The target is the SIS domain of the uncharacterized protein RP505 from Rickettsia prowazekii.

Target sequence: IIEFLLSFKGRIILTGIGKSGYIARKIAASFSSTGMPSFYLHPAEASHGDLGMITRNDLVMMLSNSGETKELFNIIEYCNNSSIKIAAMTMNKNSTLAKRSDFLLKIPECQEASLIGTPTISSLIMLSLGDAIMTVIHEERGF

Starting nanobody (each chain is numbered sequentially): DVQLQASGGGSVQAGGSLRLSCVASQNILEFGIHGWYRQVPGSQRERVALIFRFIKFYAGSVEGRFTISRDNAKNSIYLQMNNLKPEDSAVYYCRAKQGQPYWGQGTQVTVSS

Folding the sequences together gives this model.
């Protein structure tokens, strides 16, 4: 994914629902703040006809811990049928999302048990990964 | 001032393994973006592996074969290189970046077929 993004000139569209939607919005804002065109697309709004806004010059980054979030399936199918690249951020490499994606950003699974928990640990990991990708791309483009 | 000392290079046959080490003179590796780059003469320095907190990134050509790690107690980062190929031959540089970048002097890796 890093090698792809370093030469990429299109838009990064982020999507997810619930907690993943909140994280996707934050990551989109972070990419935009560093000069990488990015925005959040809500799965429900995509189902209401916004899918046509997604083009082959876009990368769609989809956030789903399980990789089986049903609200994303229409977007996945649309991207697959239109040859639009998908980056999956998920804990499950065997999920529908992971299998249908061009890039897999696998979330480490061991963190939740060690930190005594709340379901927010996966959200922190997703945010950290998005921040790390943005930071690395920004720094490496500046040489 | 921060100094990085890279070591562990050498000559090995294809399929072999090497472990590179990079020791910092100060405790700067806990935060920031650190990693390994390599350069073949006449080419630009290319990124091999990065570590940022608990997150690791690899070049596609080395994924599954190379592993980056960090030991904060020893102020060190490492690159474990397995299943080496002749195209991995290069001078390997470590870099520590916490705002300002710091580079090591490089260590030669030579993989013979």

All structures and binding changes here come from a computational model, not from measurement.

Is binding impaired by I55F, in the binder's CDR2 loop, where isoleucine rests against target S128, L129 and A132?

Prediction: Not at all; it's enhanced, and this design becomes the incumbent, the base for further substitutions. Phenylalanine meets the same residues, probably covering their helical surface more fully. Binder R47 gains a salt bridge to target E3, while binder I33 loses target T135 and binder F54 loses target I125 and S128.

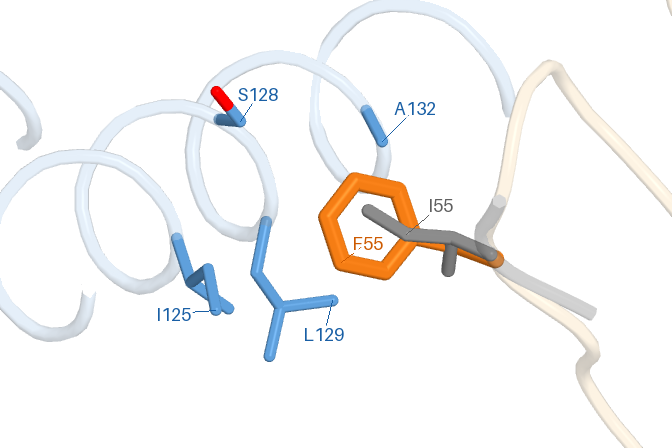
I55F, with the old side chain gray, the new orange, and target I125, S128, L129 and A132 blue. In every panel, a dashed line is a polar contact in that particular model; the text follows the consensus of the predictions, so the two can differ.

Binder L50 grazes target V136, F57 lies against target I2, L129 and I133, and R95 forms a salt bridge with target E140. Is L50V/F57L/R95N an upgrade or a downgrade?

Prediction: A large downgrade, with no reliable binding pose. Smaller hydrophobic side chains and the lost charge could each contribute.

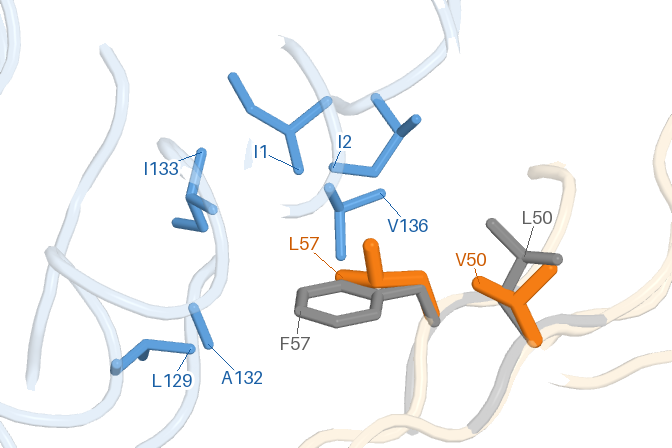
F57L and L50V laid onto the earlier pose, near target I2, L129, I133 and V136.

Binder I33 touches target V136 and E139, while Q98 has no steady partner. Does I33V/Q98R gain or lose affinity?

Prediction: It gains modelled affinity and becomes the incumbent. Valine keeps both contacts and arginine finds none, while binder R47 and F57 settle against target E140 and V136, respectively. The smaller valine may let neighbors approach, but this design does not separate the two substitutions.

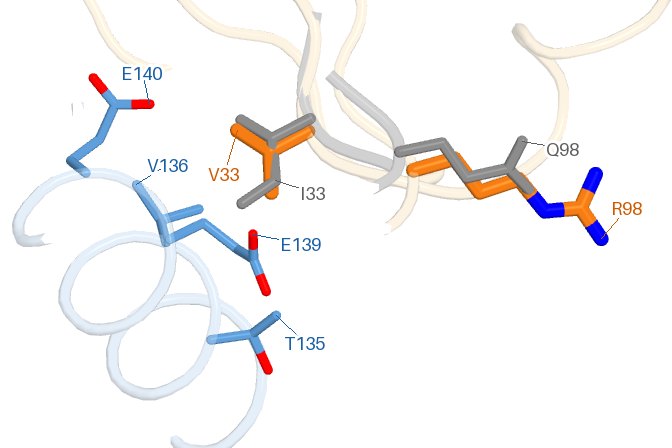
I33V and Q98R with target T135, V136, E139 and E140.

Binder F52 covers target A132, T135 and V136; binder G32, H34 and Q100 make no lasting contact. Is binding impaired by G32S/H34N/F52Y/Q100K?

Prediction: No, it's about preserved, and the incumbent stays. Tyrosine covers the same patch, binder S32 brushes target E139, and binder R53 pairs with target D131, without net benefit.

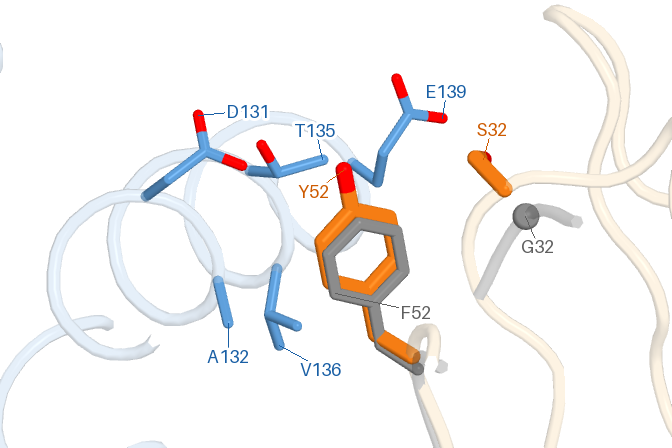
F52Y and G32S with target D131, A132, T135, V136 and E139.

Of binder F31, F52, R53 and F54, only F52 steadily touches the target, at A132, T135 and V136. Is F31K/F52Y/R53Q/F54I an upgrade or a downgrade?

Prediction: An upgrade, and all four substitutions carry forward. Tyrosine keeps the old contacts and the others make none, so contacts do not explain the gain.

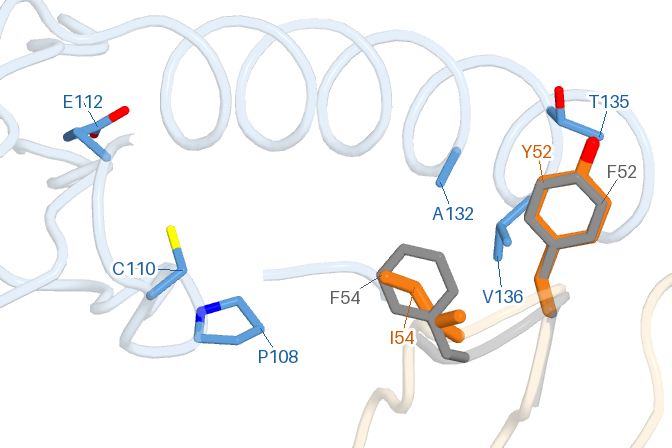
F52Y and F54I with target P108, C110, E112, A132, T135 and V136.

Does H34N/K56A/P101Q, at binder positions without steady target contacts, gain or lose affinity?

Prediction: Neither; expected affinity is about conserved, and the incumbent remains. The new residues stay unengaged. Binder K97 loses its salt bridge to target E139 at no evident cost.

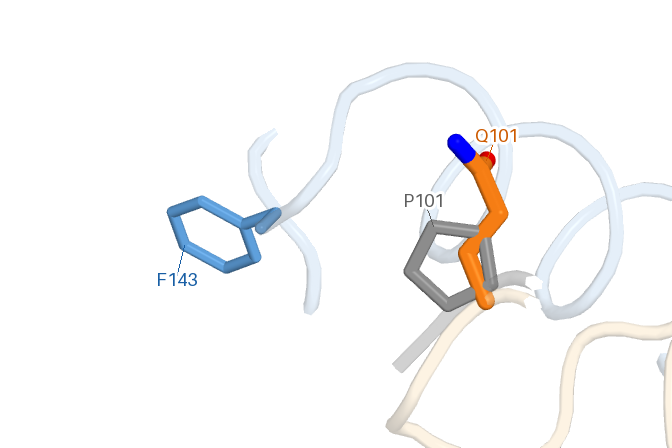
P101Q beside target F143.

Is binding impaired by Q100V, where the binder's CDR3 glutamine has no regular partner?

Prediction: No, it's essentially preserved, and the incumbent stands. Valine has no partner either, which probably explains the tolerance.

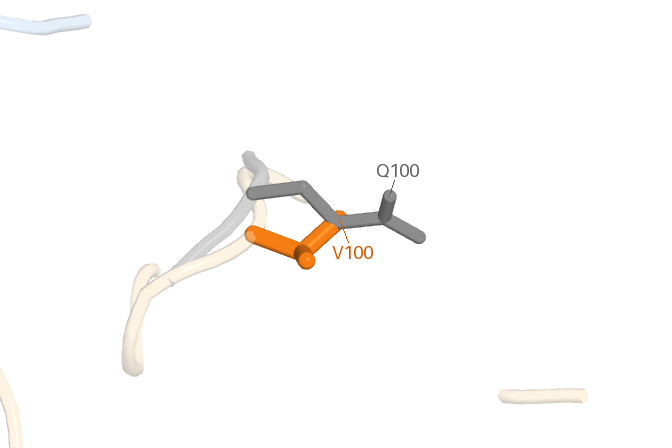
Q100V, with no target residue close enough to draw.

Binder V33 touches target V136 and E139, L50 leans on target E140, and R95 pairs with that glutamate. Binder F55 spans target I125, S128, L129 and A132. Is V33H/L50V/F55L/R95E an upgrade or a downgrade?

Prediction: A large downgrade; the model cannot place the binder with confidence. Binder E95 would plausibly repel target E140, though the three packing changes may also hurt.

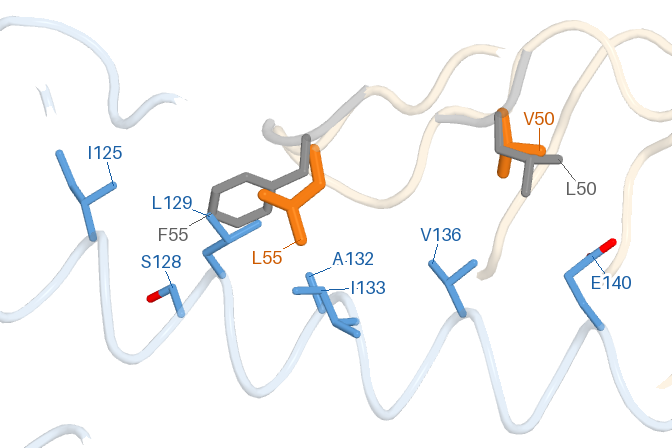
F55L and L50V laid onto the earlier pose, near target I125, L129, A132, V136 and E140.

Does L50P, replacing the binder leucine that rests on target E140, gain or lose affinity?

Prediction: It loses computed affinity and is set aside. Proline makes no steady contact, although binder Y37 now presses on target E140 and binder F57 on target A132. Proline is shorter and lacks a backbone NH, so it may both remove packing and disturb the binder's strand.

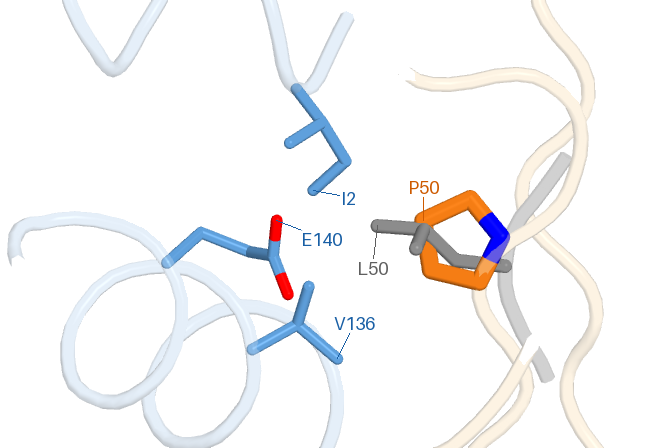
L50P with target I2, V136 and E140.

Binder H34 and Q100 do not steadily engage the target. Is binding impaired by H34N/Q100V?

Prediction: No, it's much the same, so the incumbent holds. Neither replacement engages the target, presumably leaving the interface undisturbed.

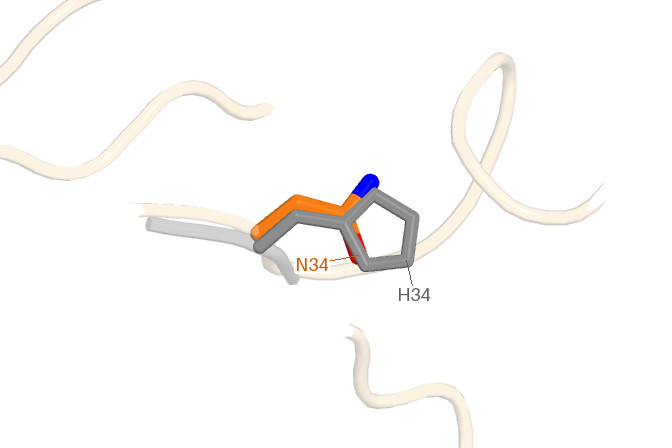
H34N, with no target residue within drawing range.

Is G32T/Q100V, replacing two binder residues that lack stable target contacts, an upgrade or a downgrade?

Prediction: Neither; a sideways move, not carried forward. Both replacements remain unengaged. Target E139 gains packing from binder K97 and a hydrogen bond from the backbone of binder G99, to no clear advantage.

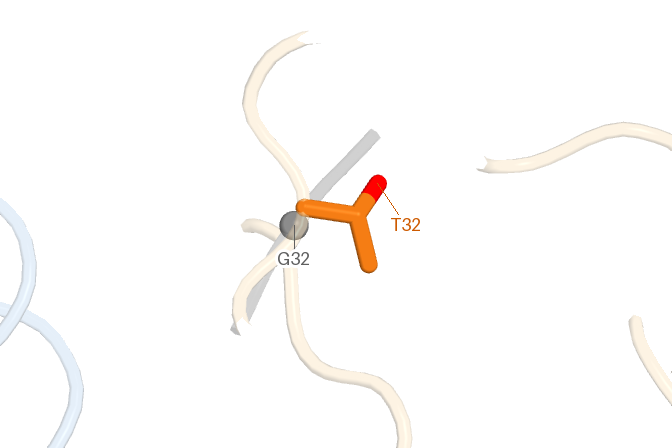
G32T, with no target residue near enough to show.

Binder F55 covers target I125, S128, L129 and A132, while K97 holds target E139 through a salt bridge and a hydrogen bond to its backbone. Does F55Y/K97N gain or lose affinity?

Prediction: Modelled affinity falls sharply. Tyrosine hydrogen-bonds to target S128 and the L129 backbone but leaves I125, and binder F57 loses target L129. Asparagine only skims target E139. The new hydrogen bonds apparently cannot repay the lost packing and charge pairing, though each substitution's share is unknown.

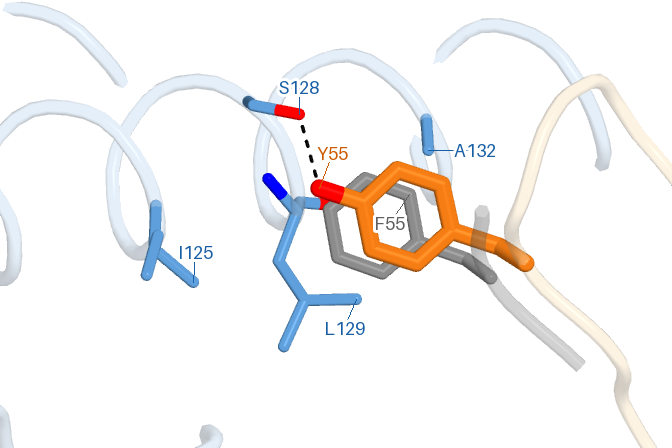
F55Y with target I125, S128, L129 and A132.

Is binding impaired by R98Q, reverting a binder arginine that has no lasting partner on the target?

Prediction: No, it's about preserved, and the incumbent keeps R98. Glutamine also lacks a partner, while binder F55 picks up target P108. This suggests I33V drove the earlier I33V/Q98R gain, although the background has since changed.

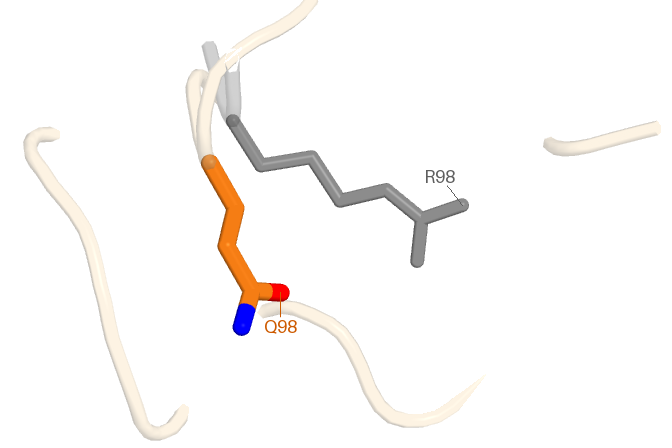
R98Q, with no target residue close enough to draw.

Binder L50 and R95 meet target E140, Y52 covers target A132, T135 and V136, and F55 covers target I125, S128, L129 and A132. Is L50T/Y52W/F55L/R95I an upgrade or a downgrade?

Prediction: A large downgrade, without a dependable pose. Losing the salt bridge from binder R95 is a likely cause, but the designs that remove it also alter L50 and an aromatic contact, so its role is not isolated.

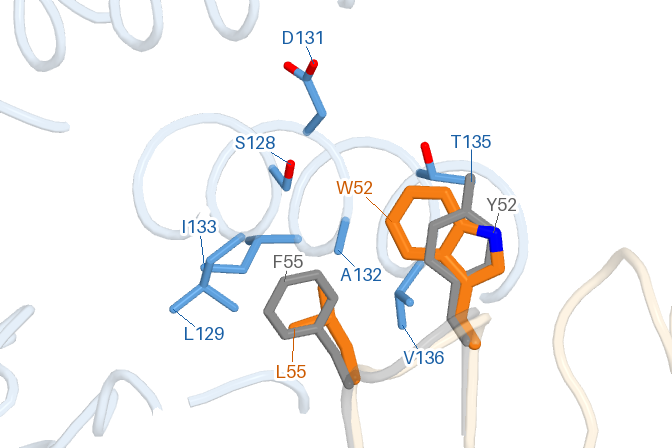
Y52W and F55L laid onto the earlier pose, near target S128, L129, A132, T135 and V136.

Does K56A, trimming a binder CDR2 lysine that has no regular partner, gain or lose affinity?

Prediction: Neither; computed affinity is about conserved, and the incumbent keeps K56. Alanine is likewise unengaged. Although it lies between binder F55 and F57, this side chain probably points away from the target.

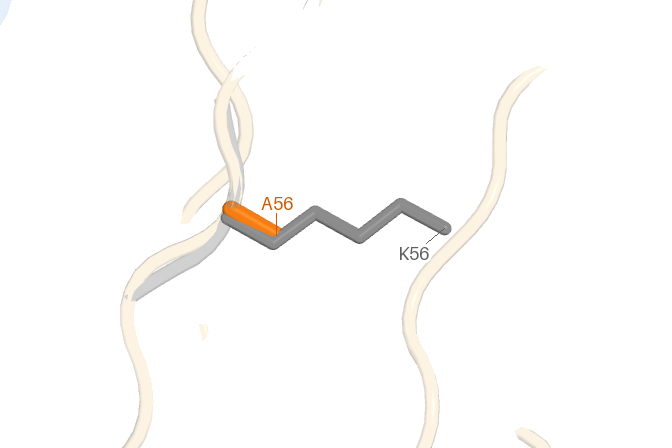
K56A, with no target residue near enough to draw.

Binder F55 lies across target I125, S128, L129 and A132. Is binding impaired by F55I?

Prediction: Yes, modelled binding is impaired, so F55 stays. Isoleucine keeps all but target I125. Binder Y52 trades packing on target V136 for a hydrogen bond to D131, and binder F57 gains target A132. Together with I55F, this suggests a broad nonpolar ring fits here better than a branched chain.

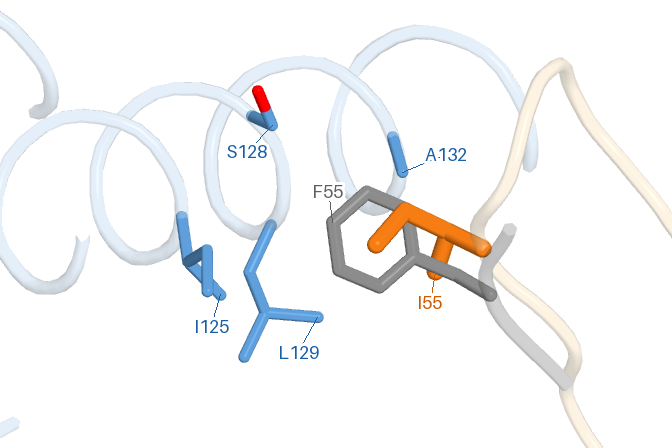
F55I with target I125, S128, L129 and A132.

Binder V33 touches target V136 and E139, and binder Y52 covers target A132, T135 and V136. Binder F55 spans target I125, S128, L129 and A132, while binder P101 has no steady partner. Is V33L/Y52F/F55Y/P101R an upgrade or a downgrade?

Prediction: A downgrade, and the incumbent stands. Leucine adds target E140, phenylalanine keeps the old patch, and arginine rests on target F143 and hydrogen-bonds to the G142 and F143 backbone. Binder Y55 hydrogen-bonds to target S128 and the I125 and L129 backbone. As in F55Y/K97N, however, it no longer packs against target I125, and binder F57 loses target L129. The hydroxyl may suit this largely nonpolar patch poorly, though neither design isolates it.

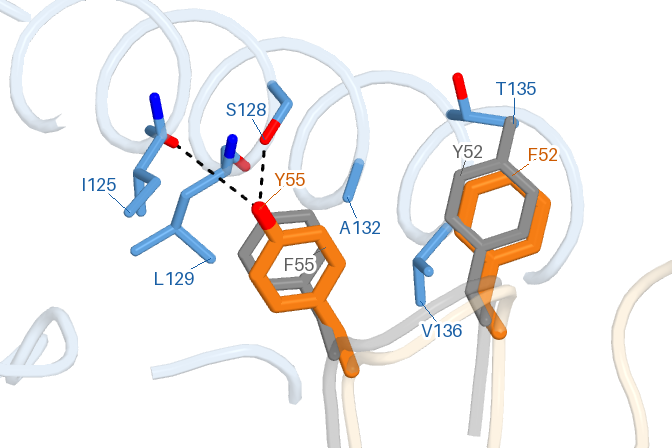
F55Y and Y52F with target I125, S128, L129, A132, T135 and V136.

Binder G32, H34 and P101 make no lasting contact with the target. Does G32T/H34N/P101Q gain or lose affinity?

Prediction: It gains modelled affinity and becomes the incumbent. The replacements remain unengaged, but binder R45 now rests on target F143, and binder K97 and R98 on target E139, while binder R47 loses packing against target E3. A shift in the loops may be responsible. Each substitution appears earlier in a design with no clear gain, so none can be credited alone.

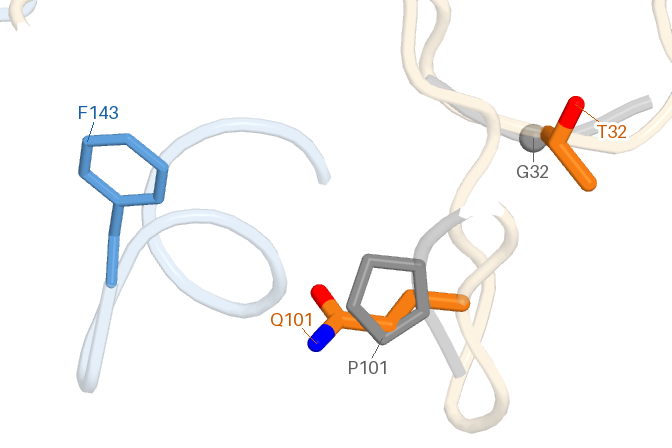
P101Q and G32T with target F143.

This last design is the best overall, predicted to bind far better than the start, with a confidently modelled interface. It carries F31K, G32T, I33V, H34N, F52Y, R53Q, F54I, I55F, Q98R and P101Q.

Final sequence: DVQLQASGGGSVQAGGSLRLSCVASQNILEKTVNGWYRQVPGSQRERVALIYQIFKFYAGSVEGRFTISRDNAKNSIYLQMNNLKPEDSAVYYCRAKRGQQYWGQGTQVTVSS

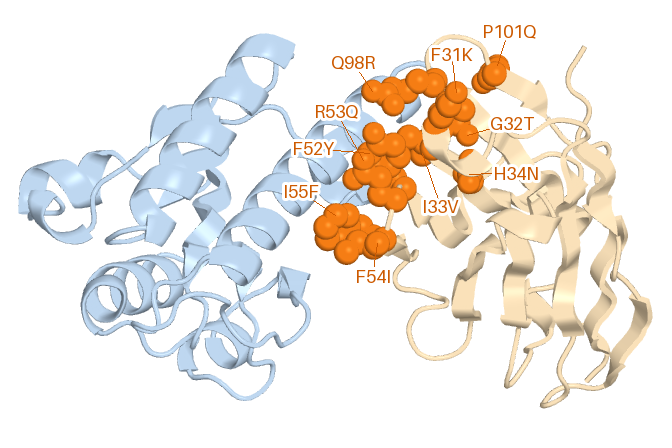
The final complex, with the target pale blue, the binder pale orange, and side chains that differ from the start as orange spheres.

The predictions favor a binder that lays aromatic CDR2 side chains along the target's helical surface from I125 to V136. The clearest preference is at binder position 55, where phenylalanine beats isoleucine in both directions. Beside it, binder F57 covers target I2, L129, I133 and V136, tyrosine or phenylalanine at 52 covers target A132, T135 and V136, and the compact binder V33 meets target V136 and E139.

They also favor positive charge opposite the target's glutamates: binder R47 and R95 at target E140, R47 also at target E3, and binder K97 at target E139, joined there in the final design by R98. Binder L50 and Y37 further support target E140, while binder Y37, R45 and W103 pack against target F143.

The predictions argue against proline at binder position 50 and, on evidence from combined substitutions only, against removing R95 or K97, shrinking F55 or F57 to leucine, or placing tyrosine at 55. Extra hydrogen bonds are no assurance of better predicted binding when nonpolar packing is lost.